# Editing a nanobody against a RusA family endodeoxyribonuclease

Target, a RusA family crossover junction endodeoxyribonuclease from Gammaproteobacteria (possibly one domain): RHYISSKGTNYRKQVTDYIKQHNLDVKTTSRIKIVITANPPDKRQRDLDNLPKAVFDSLTHAEFWGDDSQIDDMRIRRGEKVAHGSLDIMIWELKNDS

Starting binder, a 121-residue nanobody: QVQLQESGGGLVQAGGSLRLSCTYSGQSDSELERGWFRQAPGKERETVATIYSDGGGTQYADAVKGRFTISRDNAKDTVYLEMNSLKPEDTAVYYCASALPFPGITLYFNWGQGTQVTVSS

This is the structural model for those sequences.
């Protein structure tokens, strides 16, 4: 939120630093559900399919998971228009059985 | 691995109050932002309230401002949601989660099983 910046940033490095700082580089083998809500800053048309690639590559590089082949359920949807725009990403590890 | 348990949900009449608790166990990180979220049947899970790691910065969804209060006790790895003046629209499963803010992105993770809140008219 207050990390939104007009400076060029390296998402991979920022994601990696945060994942390692918080000991989340556990390289989970779980199946994964992801829901992405893109809240645009205006009503201009935007491609939704380009948004998750940088995040997924960054999570793989940071060793949060093995890679995006672990995703069993993925939803991407357009949300409400908000000032400055935002991307909300919800991640769950899925259980195989009970 | 962090595990969390929500509690305190239940059935309450409109105008009533509930207090939810979320306790983290395992390798908890007191420097993470925490939040309460809710999901009604057939609807998207939505943010209700978030709180900074030091307890100072709070954010609330417009629908709950003035009625709900988020707080945290880092010594007990617990986050609370005090809900007052409850409305039927507040009926949902409530979840707590951790948040990692990146530039332009907030990643929500470490979800519990949820606690049901039902507000009858």
């Amino acid at each position: 939120r207050h990390y939104i910046s007009s400076k060029g940033t390296n998402y991979r490095k920022q994601v990696t630093d945060y994942i390692k700082q918080h000991n989340l580089d556990v390289k989970t083998t779980s199946r994964i559900k992801i829901v992405i809500t893109a809240n645009p800053p205006d009503k201009r048309q935007r491609d939704l399919d380009n948004l998750p690639k940088a995040v997924f590559d960054s999570l793989t590089h940071a060793e949060f998971w093995g890679d995006d082949s672990q995703i069993d359920d993925m939803r991407i949807r357009r949300g409400e228009k908000v000032a400055h725009g935002s991307l909300d990403i919800m991640i769950w590890e899925l259980k195989n059985d009970s | 691995q962090v595990q969390l348990q929500e509690s305190g949900g239940g059935l309450v009449q409109a105008g009533g109050s509930l207090r939810l608790s979320c306790t983290y166990s395992g390798q908890s990180d007191s420097e993470l932002e925490r939040g309460w979220f809710r999901q009604a049947p057939g609807k998207e899970r939505e943010t209700v309230a978030t709180i900074y790691s030091d307890g100072g910065g709070t954010q609330y969804a417009d629908a709950v401002k003035g009625r709900f209060t988020i707080s945290r006790d880092n010594a007990k790895d617990t986050v609370y949601l005090e809900m007052n003046s409850l409305k039927p629209e507040d009926t949902a499963v409530y979840y707590c989660a951790s948040a990692l803010p990146f530039p332009g992105i907030t990643l929500y993770f470490n979800w519990g099983q949820g606690t049901q809140v039902t507000v009858s008219s």

The site combines the target's L87–W92 strand with a neighboring surface that includes helical Y18 and H22 and loop residue L24. The binder's CDR3 pairs with the strand through backbone hydrogen bonds, CDR1 meets target H22, and the framework rests against target W92. Numbering is sequential along each chain rather than by an antibody scheme.

All structures and outcomes here come from prediction, not from measured binding. Each variant is compared with the baseline, the best design up to that point.

## 1. S to D at position 30

Binder S30, in CDR1, has no lasting contact with the target. The variant ranks about level with the baseline, which is retained. D30 also stays clear of the target, so its charge probably has little to act on.

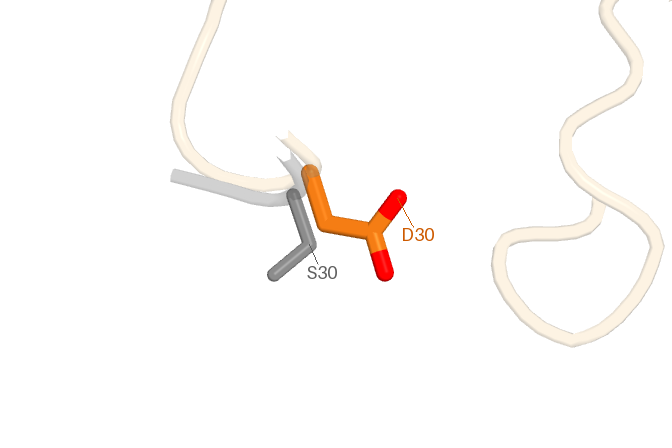
S to D at position 30 has no target residue near enough to draw; close-ups show old side chains in gray, new ones in orange and target residues in blue. The close-ups each come from a single predicted structure, whose polar contacts are dashed; only those that persist from model to model count as bonds in the text.

## 2. L to K at position 32

In CDR1, L32 lies against target H22. The variant scores below the baseline and is dropped. K32 only grazes target Y18 and H22, the binder moves, and D29 loses its hold on target H22. Lysine apparently gives up leucine's packing without finding a polar partner.

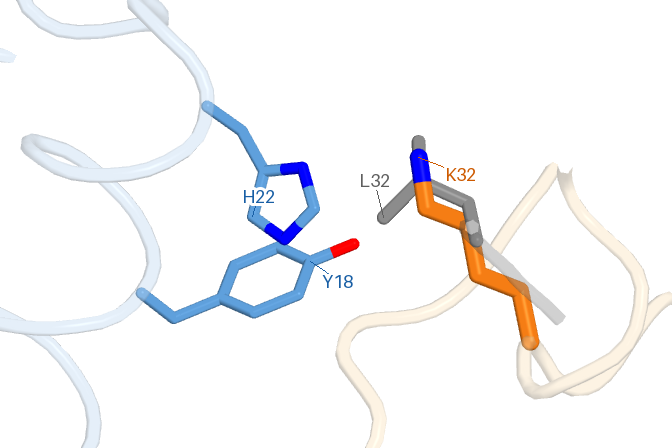
K replaces L at position 32, with target Y18 and H22.

## 3. E to P at position 33

Binder E33, also in CDR1, does not engage the target. The modelled interface improves, and this variant becomes the baseline. P33 makes no consistent contact either, and binder L100 leaves target H22, so the contacts do not explain the gain. Proline may restrain the loop.

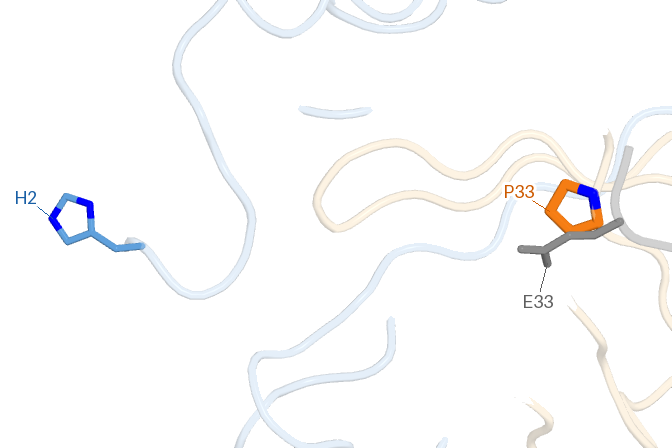
P replaces E at position 33, with target H2.

## 4. I to F at position 105

CDR3 residue I105 sits among target I4, Y11, V55, L87 and I89. The computed ranking is essentially unchanged, and the baseline stands. F105 keeps these neighbors except I4. Binder L100 regains target H22 while G104 loses its backbone bond to target L87, so gains and losses may cancel.

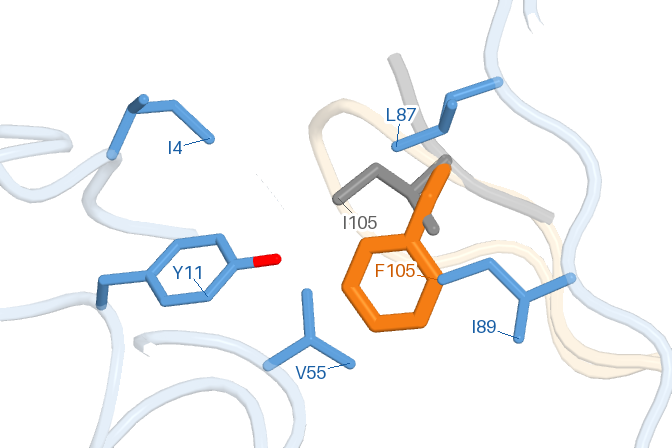
F replaces I at position 105, with target I4, Y11, V55, L87 and I89.

## 5. T to P at position 106

The backbone of T106 hydrogen-bonds to target L87 and I89, pairing CDR3 with the strand. The edit is computed to be strongly unfavorable and is discarded. The binder can no longer be placed reliably. Proline lacks an amide hydrogen and fits strands poorly, so it probably breaks the pairing.

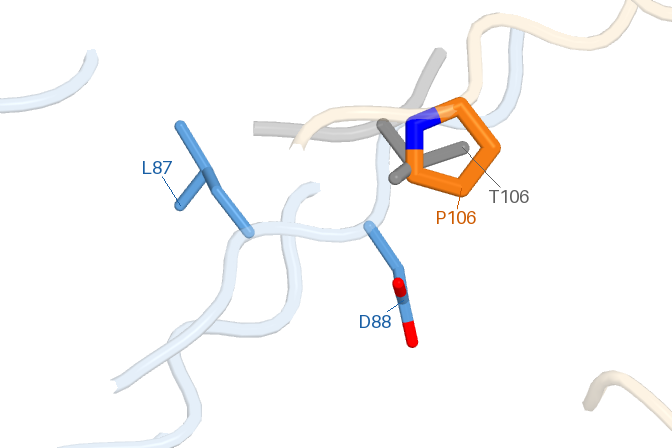
P replaces T at position 106, with target L87 and D88.

## 6. T to L at position 106

This edit replaces the same threonine, whose backbone pairs with target L87 and I89. The variant ranks worse and is set aside. L106 keeps the backbone bonds, but framework E44 loses its salt bridge to target R77, and binder Y108 leaves target M90. Beta-branched threonine may support the strand geometry better.

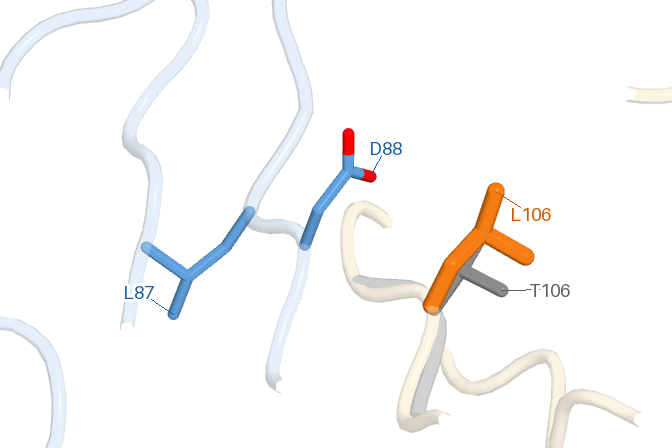
L replaces T at position 106, with target L87 and D88.

## 7. L to V at position 32

Binder L32 still leans on target H22. With valine, the modelled interface deteriorates sharply, so the baseline is kept. V32 has no persistent contact, and binder D29, E44 and P101 lose interactions with target H22, R77 and Y18, respectively. Valine is probably too short to reach the helix.

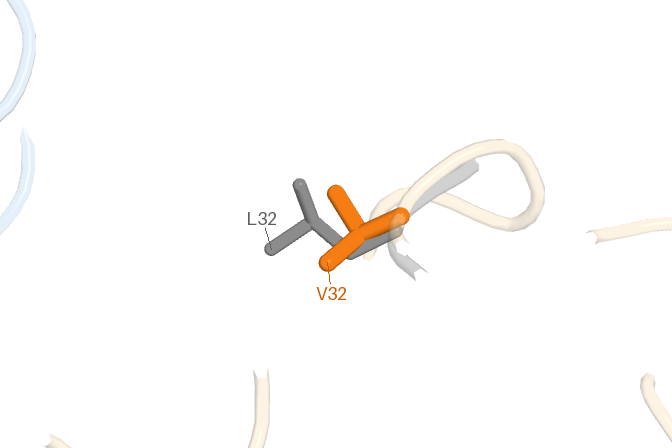
V replaces L at position 32, with the old binder laid onto the new pose and no target residue near enough to draw.

## 8. F to D at position 109

Late in CDR3, F109 contacts target L24. The variant scores far below the baseline and is not kept. No dependable binding arrangement emerges. A small, charged aspartate likely removes nonpolar packing and is costly to bury here.

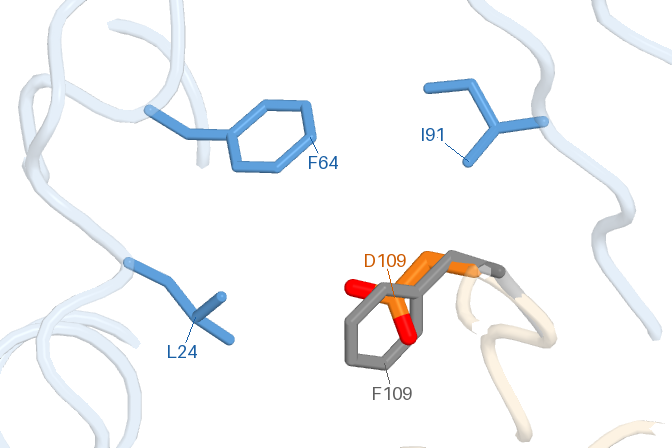
D replaces F at position 109, with target L24, F64 and I91.

## 9. A to I at position 99, L to F at position 100, I to F at position 105

In CDR3, A99 is off the interface, L100 touches target Y18 and L24, and I105 meets target I4, Y11, V55, L87 and I89. The combination ranks better, and all three edits enter the baseline.

I99 stays off the target, F100 adds target H22, and F105 contacts target V55, L87 and I89. Binder F102 gains target I19 and L24, and Y108 hydrogen-bonds to target D88. Larger nonpolar side chains may fill the site more fully. No single edit can be credited, and F105 alone was neutral in variant 4.

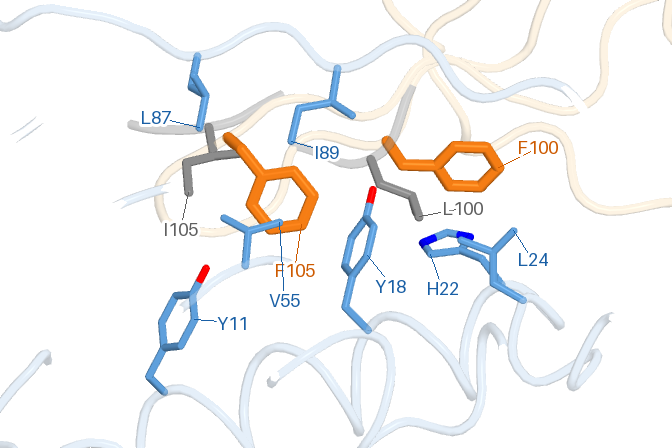
F replaces L at position 100 and I at position 105, with target Y11, Y18, H22, L24, V55, L87 and I89.

## 10. P to S at position 101, P to T at position 103, N to L at position 110

Binder P101 brushes target Y18. P103 contacts target Y11 and Q14 and makes a backbone hydrogen bond to Y11, while N110 has no regular partner. The variant ranks much worse and is dropped. Its placement on the target is uncertain. Removing both prolines may loosen CDR3, although the edits cannot be separated.

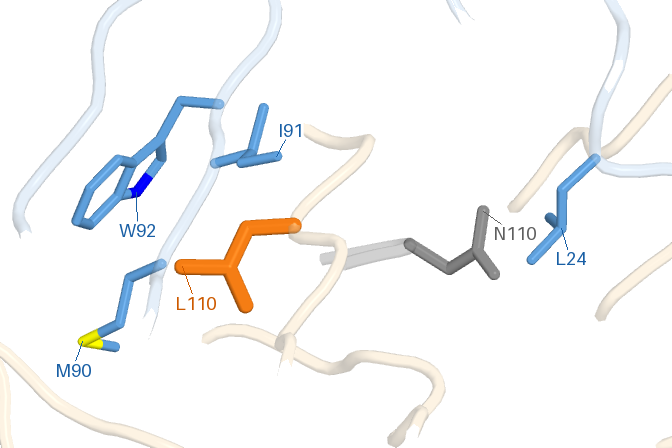
L replaces N at position 110, with target L24, M90, I91 and W92.

## 11. L to R at position 32

Binder L32 continues to rest against target H22. Arginine is computed to be favorable, giving a new baseline. R32 hydrogen-bonds to the backbone of target H22 and N23. The binder resettles, with D29 bonding to target N23 and F100 trading target Y18 and H22 for V26.

Arginine's long, branched donor group probably reaches carbonyls at the end of the helix. Charge alone seems insufficient, given lysine's result on an earlier baseline.

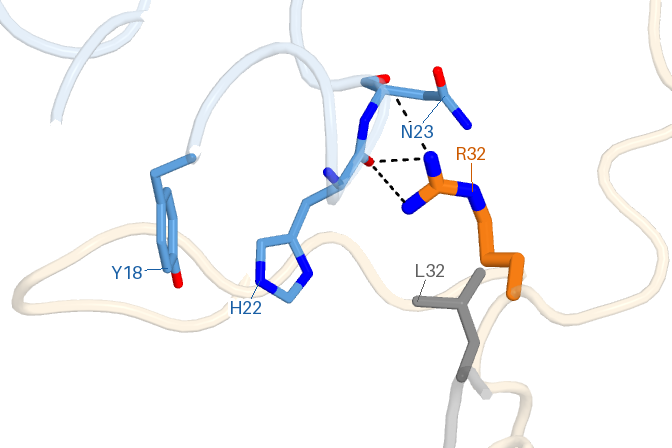
R replaces L at position 32, with target Y18, H22 and N23.

## 12. Y to K at position 108

Binder Y108 lies across target D88 and M90, hydrogen-bonds to D88, and pairs through its backbone with target I89 and I91. The variant scores well below the baseline, which remains. K108 keeps the packing and pairing and forms a salt bridge with target D88. However, the binder shifts and E44 loses its salt bridge to target R77. The new ion pair apparently cannot replace tyrosine's flat, hydroxyl-bearing ring.

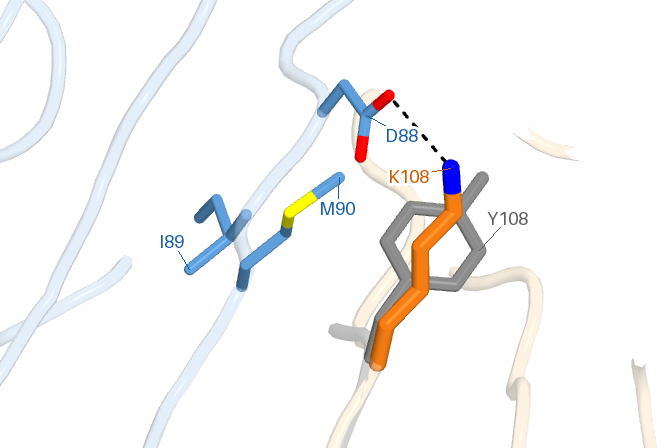
K replaces Y at position 108, with target D88, I89 and M90.

## 13. F to Y at position 102

CDR3 residue F102 now occupies a nonpolar patch formed by target L24, L59, A62 and F64. The modelled interface deteriorates, and the edit is dropped. Y102 lies instead against target Q14 and Y18, and the repositioned R32 loses its bonds to the target backbone. The patch probably accommodates a hydroxyl poorly.

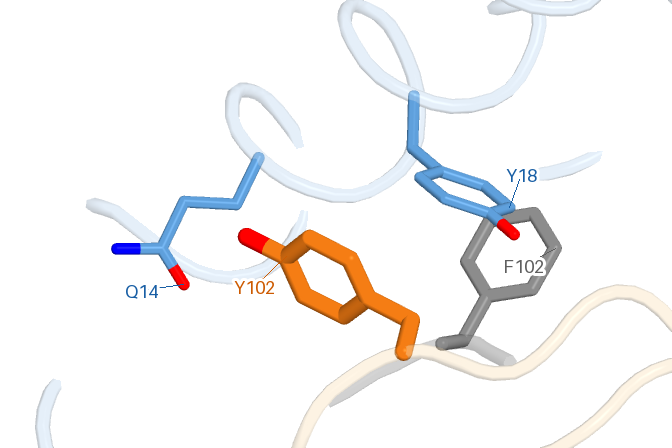
Y replaces F at position 102, with target Q14 and Y18 and the old binder laid onto the new pose.

## 14. D to S at position 29, F to L at position 102, Y to W at position 108

Binder D29 hydrogen-bonds to target N23, F102 fills the patch around target L59, and Y108 covers target D88 and M90. Together, the edits are computed to be highly unfavorable, and none is kept.

In the altered arrangement, S29 is disengaged and L102 touches only target Y18. W108 retains strand pairing and target M90 but loses D88. Each loss could contribute, and their shares are unknown.

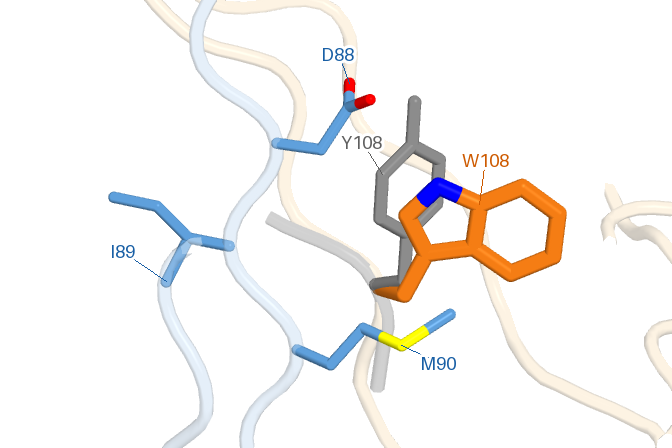
W replaces Y at position 108, with target D88, I89 and M90.

## 15. F to I at position 105

Binder F105 spans target helix residues V55, S58 and L59 and strand residues L87 and I89. Restoring isoleucine ranks worse, so phenylalanine stays. I105 keeps the strand contacts but exchanges that helix for target Y11 as the binder moves. Since the two residues tied in variant 4, the ring's advantage seems to depend on the intervening edits.

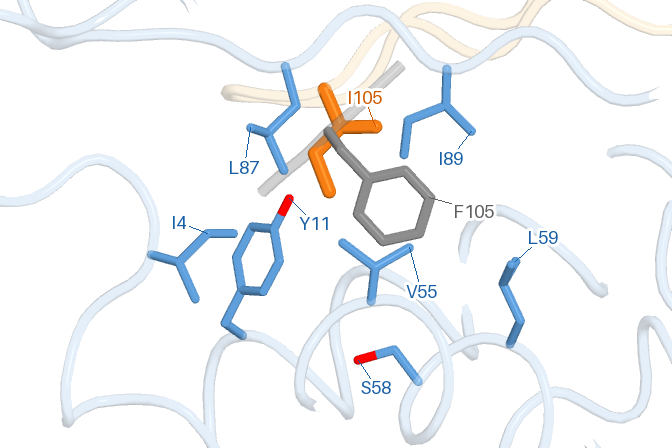
I replaces F at position 105, with target I4, Y11, V55, S58, L59, L87 and I89.

## 16. F to W at position 105

The edit enlarges the ring that touches target V55, S58, L59, L87 and I89. This variant scores below the baseline and is set aside. W105 hydrogen-bonds to target Y11 and reaches V15 but gives up V55 and S58. Binder D29 and R32 both lose their bonds to target N23. Tryptophan may be too bulky to sit as phenylalanine does.

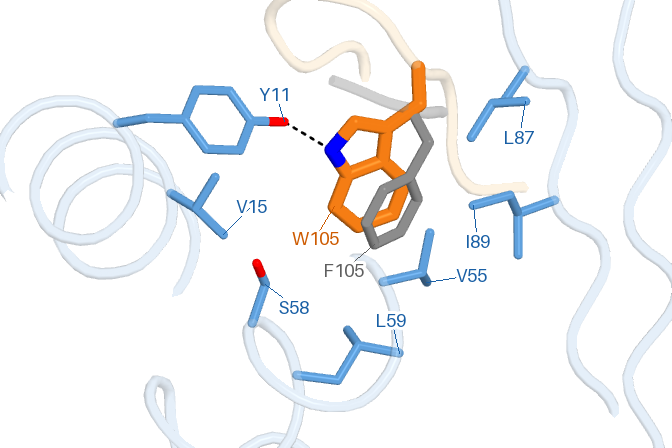
W replaces F at position 105, with target Y11, V15, V55, S58, L59, L87 and I89.

## 17. R to T at position 32, F to Y at position 105, Y to R at position 108

Binder R32 bonds to the backbone of target H22 and N23, F105 sits between the target's helix and strand, and Y108 covers target D88 and M90. The modelled interface deteriorates greatly, leaving the baseline in place. The prediction cannot position the binder with confidence. Shorter reach at 32, a buried hydroxyl at 105 and a missing ring at 108 are all plausible causes.

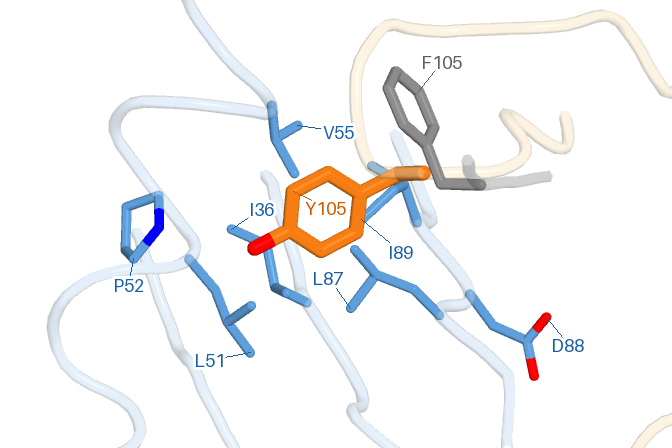
Y replaces F at position 105, with target I36, L51, P52, V55, L87, D88 and I89 and the variant laid onto the earlier design's pose.

## 18. F to R at position 102

Binder F102 nestles among target L24, L59, A62 and F64. Arginine is computed to be unfavorable and is not adopted. R102 lies against target Q14 and Y18, hydrogen-bonding to Q14, while the binder shifts and R32 loses its bonds to the target backbone. As with tyrosine, the nonpolar patch seems to exclude a polar group.

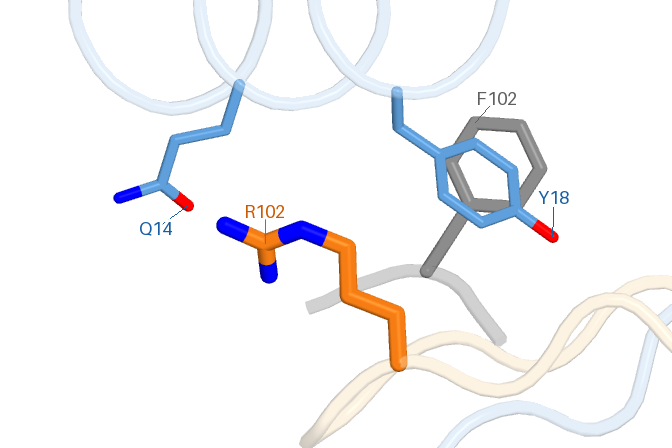
R replaces F at position 102, with target Q14 and Y18.

## The final design

Variant 11 is the best overall: QVQLQESGGGLVQAGGSLRLSCTYSGQSDSERPRGWFRQAPGKERETVATIYSDGGGTQYADAVKGRFTISRDNAKDTVYLEMNSLKPEDTAVYYCASIFPFPGFTLYFNWGQGTQVTVSS

It carries R32, P33, I99, F100 and F105, ranks far better than the starting design, and has a confidently predicted interface.

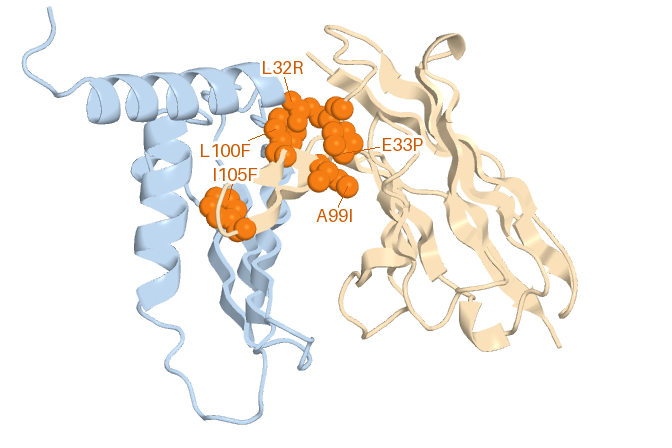
The whole final complex shows the target in pale blue, the binder in pale orange and the side chains that differ from the start as orange spheres.

## What the predictions favor

The predictions favor a CDR3 that extends the target's sheet, with binder T106 and Y108 pairing along target L87, I89 and I91. Threonine is preferred at 106, and tyrosine at 108, where it covers target M90 and hydrogen-bonds to D88.

Nonpolar side chains fill the adjoining surface. Phenylalanine suits binder position 102 against target L24, L59, A62 and F64, position 105 between target V55 and L87, and position 109 beside target F64 and I91. Binder F100, L107 and W111 add packing, though their individual contributions are untested.

At the edges, the models favor binder R32 reaching the backbone of target H22 and N23, with proline at 33. Binder D29 bonds to target N23, and E44 forms salt bridges with target R75 and R77.

The predictions argue against proline in the paired strand, polar groups at 102, aspartate at 109, lysine at 108, valine or lysine at 32, and tryptophan or isoleucine at 105 in the final background. Replacing the CDR3 prolines also looks risky, although that evidence comes from combined edits. A new hydrogen bond or salt bridge is not expected to help when it comes at the cost of established contacts.